# Substitutions in an antibody Fv directed at a MoaD/ThiS family protein

The target was a MoaD/ThiS family protein from unclassified Anaerolineae.

Target sequence: MNVNFYATLRLITGKKTVSLDHLPDGVTVREVLEECFKLYPALRAELMKNDQEMLGHVHFFVNGRDVPYLPDVLETRISRSDKLDVFPAVGGGSGWGNGW

Starting Fv: VH: QVQLVQSGAEVKETGESLNISCKVSGNNFNALIFSWVRQMPGNGLEWMGRISVSKSKTNYRPSFQGHVTISADKSTSTAYLQWRSLKASDTAMYYCARVSHYLSSSGTIFELIDIWGQGTMVTVSS VL: EIVMTQSPLTLPVTPGAPASISCRSSQSLVDSDGDNYLDWYLQKPGQSPQLLIYLASNRFSGVPDRFSGSGSGTDFTLKISRVEAEDVGVYYCMQSLEGFDFGQGTRLEIK

Backbone model:
Amino acid sequence: MNVNFYATLRLITGKKTVSLDHLPDGVTVREVLEECFKLYPALRAELMKNDQEMLGHVHFFVNGRDVPYLPDVLETRISRSDKLDVFPAVGGGSGWGNGW
Amino acid sequence: QVQLVQSGAEVKETGESLNISCKVSGNNFNALIFSWVRQMPGNGLEWMGRISVSKSKTNYRPSFQGHVTISADKSTSTAYLQWRSLKASDTAMYYCARVSHYLSSSGTIFELIDIWGQGTMVTVSS
Amino acid sequence: EIVMTQSPLTLPVTPGAPASISCRSSQSLVDSDGDNYLDWYLQKPGQSPQLLIYLASNRFSGVPDRFSGSGSGTDFTLKISRVEAEDVGVYYCMQSLEGFDFGQGTRLEIK
């Protein structure tokens, strides 16, 4: 399965896409993150508040849906075909960045 | 399963204060954004304002600025809509709504209202 | 504040017939990313609103494929290919580019 990293996280990974082809269907988001941390230890401090939760302004998208809004959060199960996109704590998205 | 559970219906008189609540179950409250939406009897939906819990930032539609206060309590996972002094024109159904982040196919983070509370009916008599 | 104008305001439809609802914005809803920040909601009688369509044309999870959205810039359309009794309610467009502004609503009725 592939994990895409954005913005300053690419300074750590050296590339957009990290392949985790050894992981089976049904692993959790937490397990995916731990595999990424084995490969790139510096990612942990950029993404995790503690061992249990991500930093409140970091995004991990599963098929475009942000993990904090999913029922199982970090225990959300992943298939090998899922699109995984990870963003660091950077400025807000479109539509709400100014005055409003 | 995430739910927004609002406080019960209110019958009040003009000039009274009121605080209605929206409690979030089973979620990471600190990452959430909540909007309040008014629906006056027989009328459409009107966005009132929002709070970003993580940023501790509120934004109001100008017509509601100064009339209502939107707040959140992290310790109880609850968002609030408050009036210091109710008007008869405040008679309406009030919805809280979760604003979630999504990633578009173009790679942009955008926001959707994806879960609504059941509504709180507020009746203000003169 | 972006003014959202819907037409018609009331739409009587024969069961099984198609329905089409127009939404027009006072300014373009396209952002620099090329996406149109226009969503559609349905409020069934006695219920809270529910999301149908996001970014003009994407069906939200669980929404039947008889619902489709189209349009760009300032002109948008929601279509129902075959209206069913459960589709009765008020349909709202909403811009999400700068704050949130709803259209005045279109009440769909079975005649």
């Amino acid at each position: 399965m592939n994990v895409n990293f954005y913005a300053t996280l690419r300074l750590i990974t050296g590339k957009k896409t990290v392949s985790l082809d050894h992981l089976p269907d049904g692993v959790t988001v937490r397990e995916v993150l731990e595999e990424c941390f084995k490969l790139y230890p510096a990612l942990r401090a950029e993404l995790m508040k503690n061992d249990q939760e991500m930093l409140g302004h970091v995004h991990f998208f599963v098929n475009g849906r942000d993990v904090p809004y999913l029922p199982d959060v970090l225990e959300t199960r992943i298939s090998r075909s899922d699109k995984l996109d990870v963003f660091p704590a950077v400025g807000g998205g479109s539509g709400w960045g100014n005055g409003w | 399963q995430v739910q927004l559970v609002q406080s019960g219906a209110e019958v009040k008189e003009t000039g009274e204060s009121l605080n209605i609540s929206c409690k979030v179950s089973g979620n990471n409250f600190n990452a959430l954004i909540f909007s309040w939406v008014r629906q006056m009897p027989g009328n459409g939906l009107e966005w009132m304002g929002r709070i970003s819990v993580s940023k501790s930032k509120t934004n109001y539609r100008p017509s509601f600025q100064g009339h209502v206060t939107i707040s959140a309590d992290k310790s109880t996972s609850t968002a609030y809509l408050q009036w210091r002094s109710l008007k008869a024109s405040d008679t309406a159904m009030y919805y809280c709504a979760r604003v979630s982040h999504y990633l578009s196919s173009s790679g942009t983070i955008f926001e959707l209202i994806d879960i609504w509370g059941q509504g709180t009916m507020v009746t203000v008599s003169s | 504040e972006i003014v959202m104008t819907q037409s018609p305001l009331t739409l009587p439809v024969t069961p099984g017939a198609p329905a089409s609802i127009s939404c027009r914005s006072s300014q373009s809803l396209v952002d620099s990313d090329g996406d149109n920040y226009l969503d559609w909601y349905l409020q069934k009688p006695g219920q809270s609103p529910q999301l149908l369509i996001y970014l003009a044309s994407n069906r939200f999870s669980g929404v039947p494929d008889r619902f489709s959205g189209s349009g760009s810039g300032t002109d948008f359309t929601l279509k129902i290919s075959r209206v069913e009794a459960e589709d009765v309610g008020v349909y709202y467009c909403m811009q999400s580019l700068e704050g949130f502004d709803f259209g005045q609503g279109t009440r769909l009725e079975i005649k």

All structures and binding effects described here were computed rather than measured.

## The surface from Arg65 to Val73 and peripheral positions

The first candidate carried H:Tyr102Glu, replacing a CDR-H3 tyrosine that lay against Arg65 (H: and L: mark the binder's heavy and light chains, target residues have no prefix, and each chain is numbered sequentially). Its predicted binding strength seemed level with that of the starting Fv, which remained the working design. The glutamate formed a salt bridge with Arg65, as did H:Asp114, while hydrogen bonds around Pro68 and Tyr69 were rearranged. The cost of desolvating these charges may have offset their pairing.

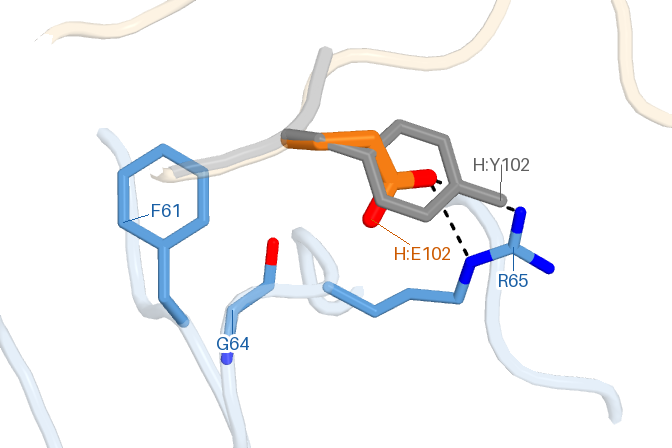
H:Tyr102Glu, with the old side chain in gray, the new one in orange, and target residues Phe61, Gly64 and Arg65 in blue. Each close-up shows one of several predicted models, with close polar atoms joined by dashes; some don't hold up in repeat predictions, and the text doesn't count them.

The second candidate combined H:Asn28Leu in CDR-H1 with L:Ser96His in CDR-L3. The asparagine had only grazed Pro68, and the serine Gly95 and Trp96. With this pair, the modelled affinity stayed about where it was, and neither was kept. The leucine settled against Pro68 and Val73, whereas the histidine found no lasting partner. The added nonpolar contact was perhaps too peripheral to matter.

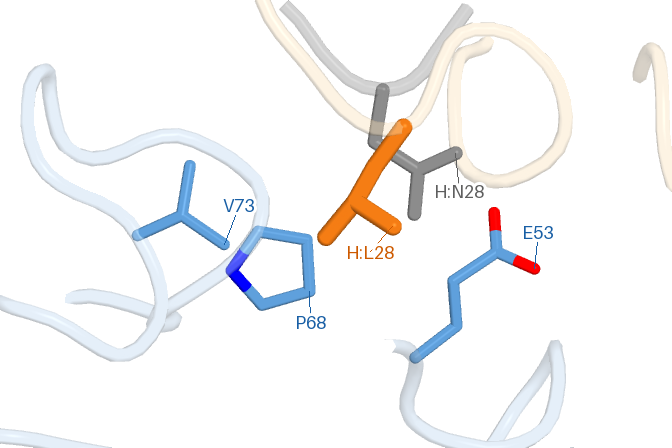
H:Asn28Leu with target residues Glu53, Pro68 and Val73.

Next came H:Ala31Ser, H:Gly107Asp and L:Gly99Asp. The alanine had rested on Pro68 and hydrogen-bonded through its backbone to Tyr69; H:Gly107 had brushed Phe87, and L:Gly99 had skimmed Gly95, Trp96 and Trp100. The computed interface was likely equal to that of the working design, which was retained. The binder shifted, losing several contacts with Trp96 and Trp100. H:Asp107 paired with Lys83 but also approached Asp85, so attraction and repulsion may have cancelled.

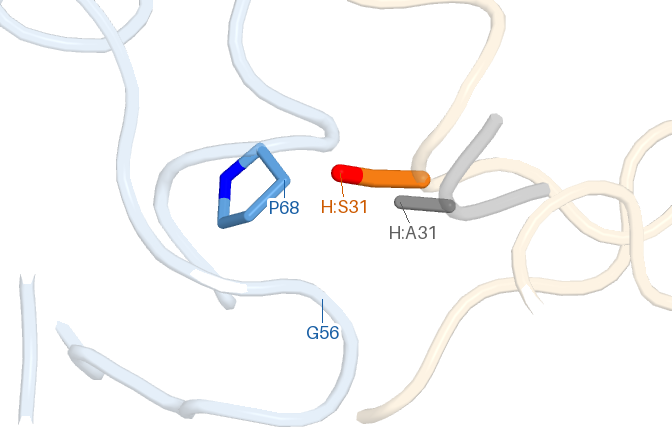
H:Ala31Ser with target residues Gly56 and Pro68.

H:Gly107Asp then appeared with H:Arg98Tyr, which replaced a CDR-H3 arginine that lay along Tyr69 and hydrogen-bonded to its backbone. This variant showed essentially unchanged predicted binding and was set aside. The tyrosine preserved the packing without the hydrogen bond, suggesting that the bond was dispensable, and the aspartate again met both Lys83 and Asp85.

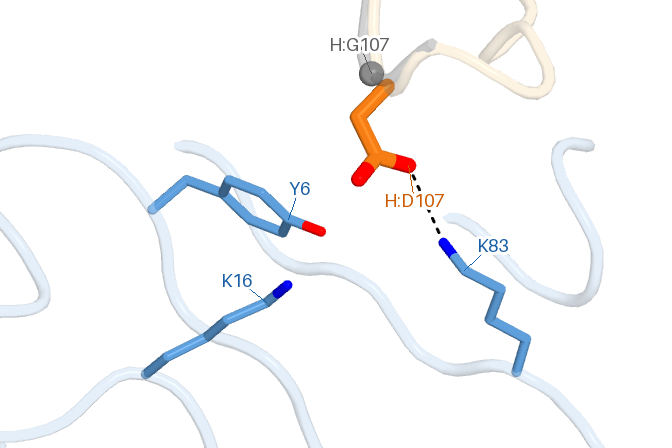
H:Gly107Asp with target residues Tyr6, Lys16 and Lys83.

The fifth candidate joined H:Leu32Pro, at a CDR-H1 residue touching Tyr69, to L:Gly99Phe, at the glycine near the tryptophans of the target's C-terminal tail. Predicted binding stayed put, as did the working design. Proline still reached Tyr69, which may explain its tolerance. The phenylalanine made no stable contact, and framework residue H:Trp47 parted from Trp96.

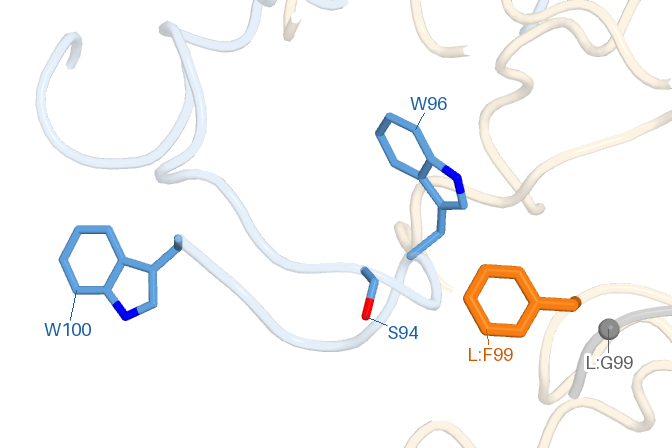
L:Gly99Phe with target residues Ser94, Trp96 and Trp100.

## The strand face around Phe61 and Phe87

H:Leu103Asn altered a CDR-H3 leucine that sat among Phe61, Gly64, Asp85 and Phe87 and shared a main-chain hydrogen bond with Gly64. Predicted binding strength seemed far lower than for the working design, and the substitution was discarded. The complex could not be modelled reliably, so its contacts were unknown. Because asparagine is close to leucine in size, the likely cause was a polar amide placed against two aromatic rings.

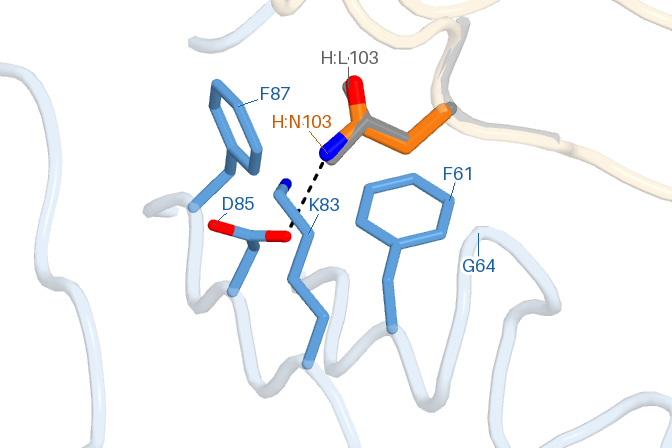
H:Leu103Asn with target residues Phe61, Gly64, Asp85 and Phe87.

The seventh candidate paired H:Gly107Asn, at the glycine beside Phe87, with L:Glu98Arg, at a CDR-L3 glutamate in marginal contact with Gly95 and Trp100. With these substitutions the predicted affinity rose, and both entered the working design. The asparagine hydrogen-bonded to Lys83, plausibly avoiding the repulsion that aspartate had met from Asp85, and L:Arg98 made a backbone hydrogen bond to Trp100. Either change, or both, could have produced the gain.

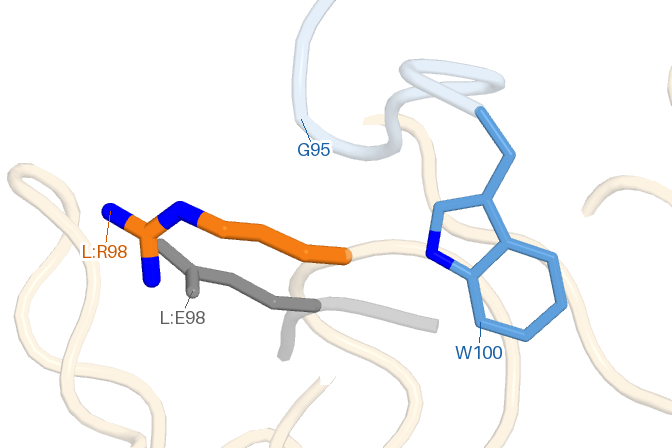
L:Glu98Arg with target residues Gly95 and Trp100.

H:Ala31Ser, H:Leu103Val and L:Phe100Tyr together changed the alanine on Pro68, the leucine on Phe61 and Phe87, and a CDR-L3 ring against Trp96. The interface was predicted to be far worse than that of the working design, and the set was dropped. No dependable binding geometry emerged. Given the earlier asparagine result, suspicion fell on H:Leu103Val, since the shorter, β-branched valine may not fill the leucine's place, although its effect was not isolated.

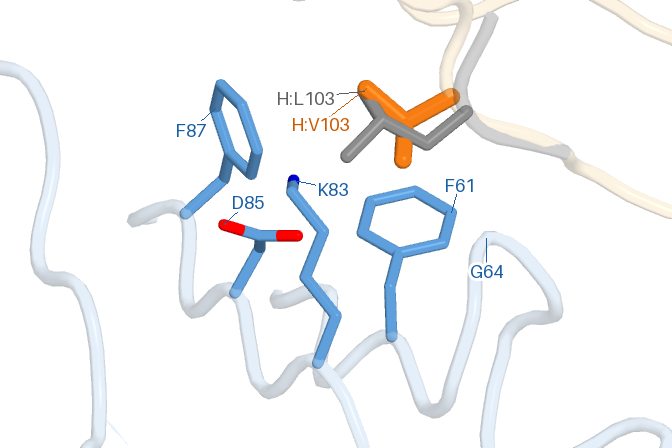
H:Leu103Val with target residues Phe61, Gly64, Asp85 and Phe87.

The ninth candidate introduced H:Val99Tyr and H:Ile109Tyr into CDR-H3. The valine had scarcely reached Tyr69, whereas the isoleucine had pressed against His59, Phe61 and Phe87. The variant showed greatly reduced binding in the prediction and was rejected. The binder could not be placed with confidence. A tyrosine may have been too bulky for the isoleucine's site, or either ring may have distorted the loop.

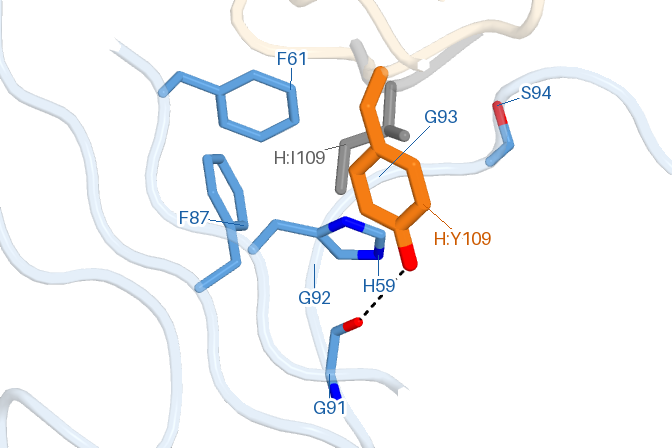
H:Ile109Tyr with target residues His59, Phe61, Phe87 and Ser94.

## His57 and the C-terminal tail

H:Lys55Asp reversed the charge of a CDR-H2 residue that leaned on His57. Predicted binding went up, and the aspartate was carried forward. It formed a hydrogen bond with His57, and as the only substitution it could be credited with the gain. A short carboxylate probably suited the imidazole, a hydrogen-bond donor that can carry positive charge, better than a flexible cation did.

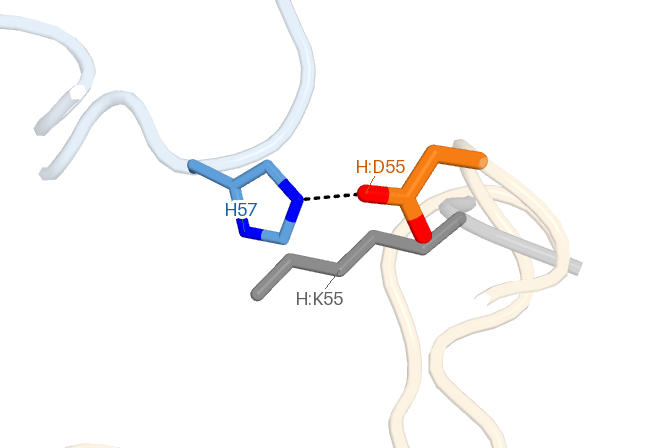
H:Lys55Asp with target residue His57.

The next candidate comprised H:Gly26Leu, H:Arg50Val and L:Gly99Ile. The CDR-H2 arginine had lain against Trp96, while H:Gly26 had lightly touched Pro71, and L:Gly99 the target's last three residues. Its computed binding strength seemed lower than for the working design, so it was not adopted. The leucine had no steady partner, the valine met Trp100, and the isoleucine took up Trp96. Trp100 gained H:Ile33 but left framework residues H:Trp47, H:Arg61 and H:Pro62. This rearrangement, or the loss of a possible cation–π interaction with Trp96, may have been responsible.

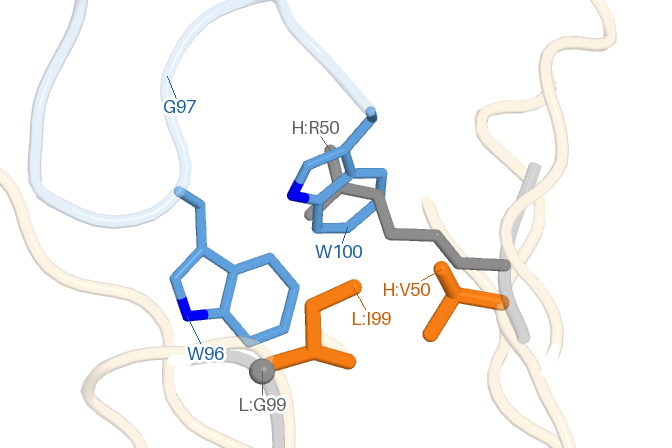
L:Gly99Ile and H:Arg50Val with target residues Trp96, Gly97 and Trp100.

## CDR-H3 and its neighbouring loops

H:Tyr102Leu, L:Ser96Arg and L:Leu97Ser replaced the tyrosine on Arg65 and two CDR-L3 residues without persistent target contacts. With these three, the expected affinity fell, and the working design stood. The new leucine still lay against Arg65, and both light-chain residues merely skirted Gly97. These contacts did not explain the decline.

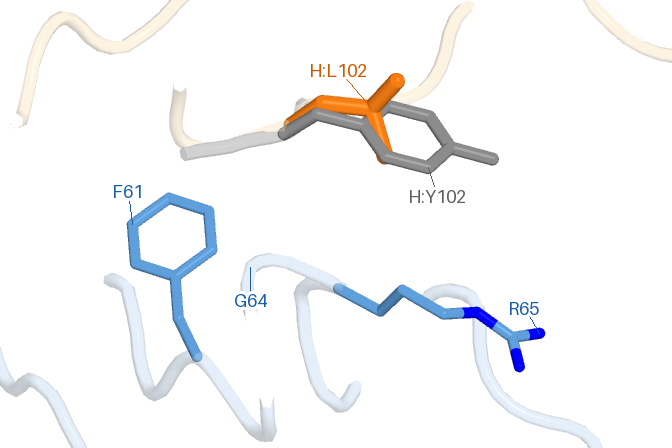
H:Tyr102Leu with target residues Phe61, Gly64 and Arg65.

The thirteenth candidate carried H:Arg98Phe, H:Tyr102Phe and H:Glu111Ser. The arginine had engaged Tyr69 and the tyrosine Arg65, while the glutamate had hovered at the edge of Trp96 and Gly97. The modelled interface was likely worse than that of the working design, and none of the three was kept. Both phenylalanines preserved the earlier packing and the serine touched Trp96, but hydrogen bonds to Tyr69 were lost at H:98 and H:31. Removing several polar groups at once may have been costly, although the first two positions had each tolerated a different substitution earlier.

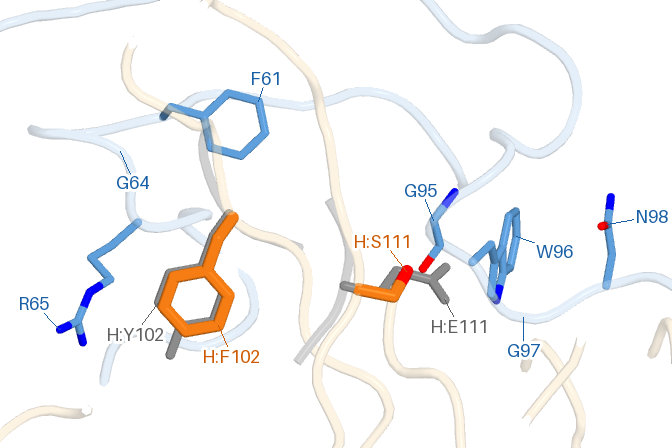
H:Tyr102Phe and H:Glu111Ser with target residues Phe61, Arg65, Trp96 and Gly97.

H:Asn107Asp, H:Ile109Tyr and L:Arg98Glu followed. The asparagine had contacted Tyr6 and Lys83, the isoleucine His59, Phe61 and Phe87, and the arginine's backbone Trp100. This variant showed sharply reduced predicted binding and was abandoned. It yielded no trustworthy structure. H:Ile109Tyr had now featured in two large losses, making it the probable cause, but this candidate also removed a previously favourable pair.

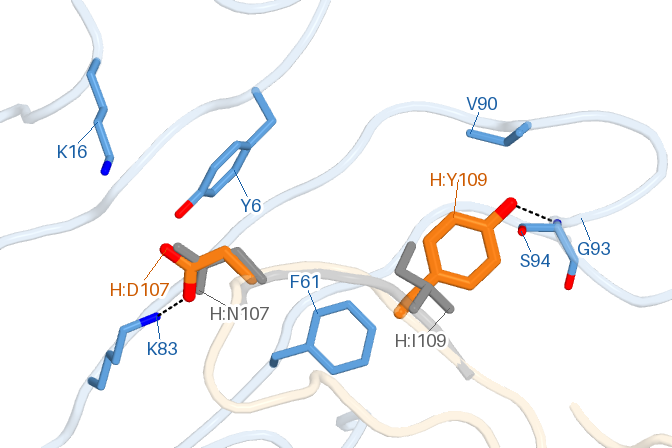
H:Ile109Tyr and H:Asn107Asp with target residues Tyr6, Phe61, Lys83 and Ser94.

H:Ser54Arg lengthened a CDR-H2 residue that had made only glancing contact with Gly56 and His57. Computed binding stayed put, and the serine was retained. The arginine rested on Gly56, while H:Asn107 lost its hydrogen bond to Lys83, so a small gain may have balanced a small loss.

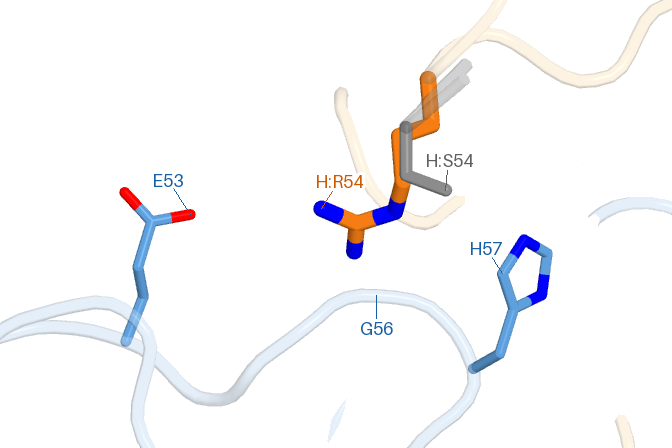
H:Ser54Arg with target residues Glu53, Gly56 and His57.

The sixteenth candidate brought together H:Leu32Gln, H:His101Val and L:Leu97Phe. H:Leu32 had touched Tyr69, the histidine had lain against His59 and Asp66, and L:Leu97 had lacked a stable partner. Predicted binding strength seemed higher than for the working design, and all three were adopted. The glutamine kept Tyr69 and hydrogen-bonded to the Pro68 backbone, the valine added Phe61 and Tyr69 to the histidine's contacts, and the backbone of L:Phe97 bonded to Asn98. Elsewhere, H:Asn27 gained a hydrogen bond to the Pro71 backbone, while H:Ala31 and H:Arg98 lost theirs to Tyr69. Closer nonpolar packing and new polar contacts at the rim plausibly both helped, but their contributions could not be separated.

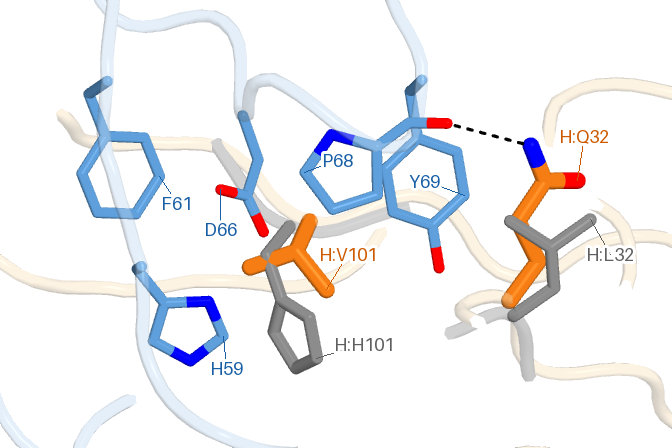
H:His101Val and H:Leu32Gln with target residues His59, Phe61, Asp66, Pro68 and Tyr69.

## The interface as a whole

The best design carried H:Leu32Gln, H:Lys55Asp, H:His101Val, H:Gly107Asn, L:Leu97Phe and L:Glu98Arg. It was predicted to bind far better than the starting Fv, through a confidently modelled interface.

Final Fv: VH: QVQLVQSGAEVKETGESLNISCKVSGNNFNAQIFSWVRQMPGNGLEWMGRISVSDSKTNYRPSFQGHVTISADKSTSTAYLQWRSLKASDTAMYYCARVSVYLSSSNTIFELIDIWGQGTMVTVSS VL: EIVMTQSPLTLPVTPGAPASISCRSSQSLVDSDGDNYLDWYLQKPGQSPQLLIYLASNRFSGVPDRFSGSGSGTDFTLKISRVEAEDVGVYYCMQSFRGFDFGQGTRLEIK

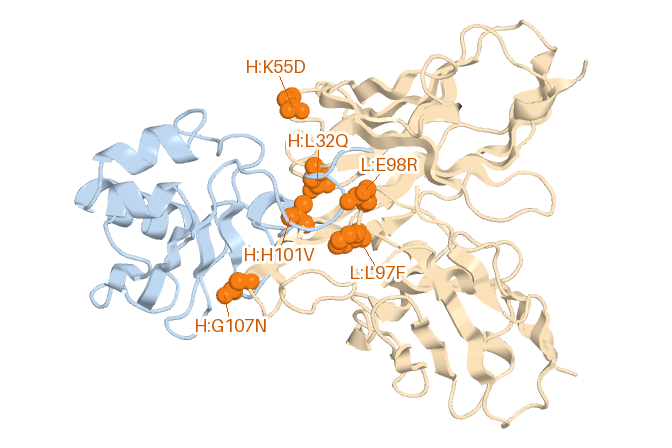
The final complex, with the target in pale blue, the binder in pale orange and the side chains that differ from the start as orange spheres.

The predictions favoured aliphatic CDR-H3 side chains on the strand face formed by His59, Phe61 and Phe87: leucine at H:103, isoleucine at H:109 and, as part of a combined change, valine at H:101. Every candidate with asparagine or valine at H:103, or tyrosine at H:109, suffered a large predicted loss, suggesting that this face required a close fit as well as hydrophobicity.

Around that core, the predictions favoured hydrogen-bonding side chains, most clearly aspartate at H:55 facing His57. Asparagine at H:107 facing Lys83 and glutamine at H:32 facing Pro68 were supported only in combinations, as were L:Phe97 and L:Arg98 beside the tail. The tail's tryptophans were held by residues including H:Trp47, H:Arg50, H:Glu111 and L:Phe100, which seemed prudent to preserve. New salt bridges to Arg65 or Lys83 brought no predicted benefit, nor did candidates with larger residues at L:99 or H:54. The changes most worth avoiding were those that altered the size or polarity of the leucine and isoleucine against Phe61 and Phe87.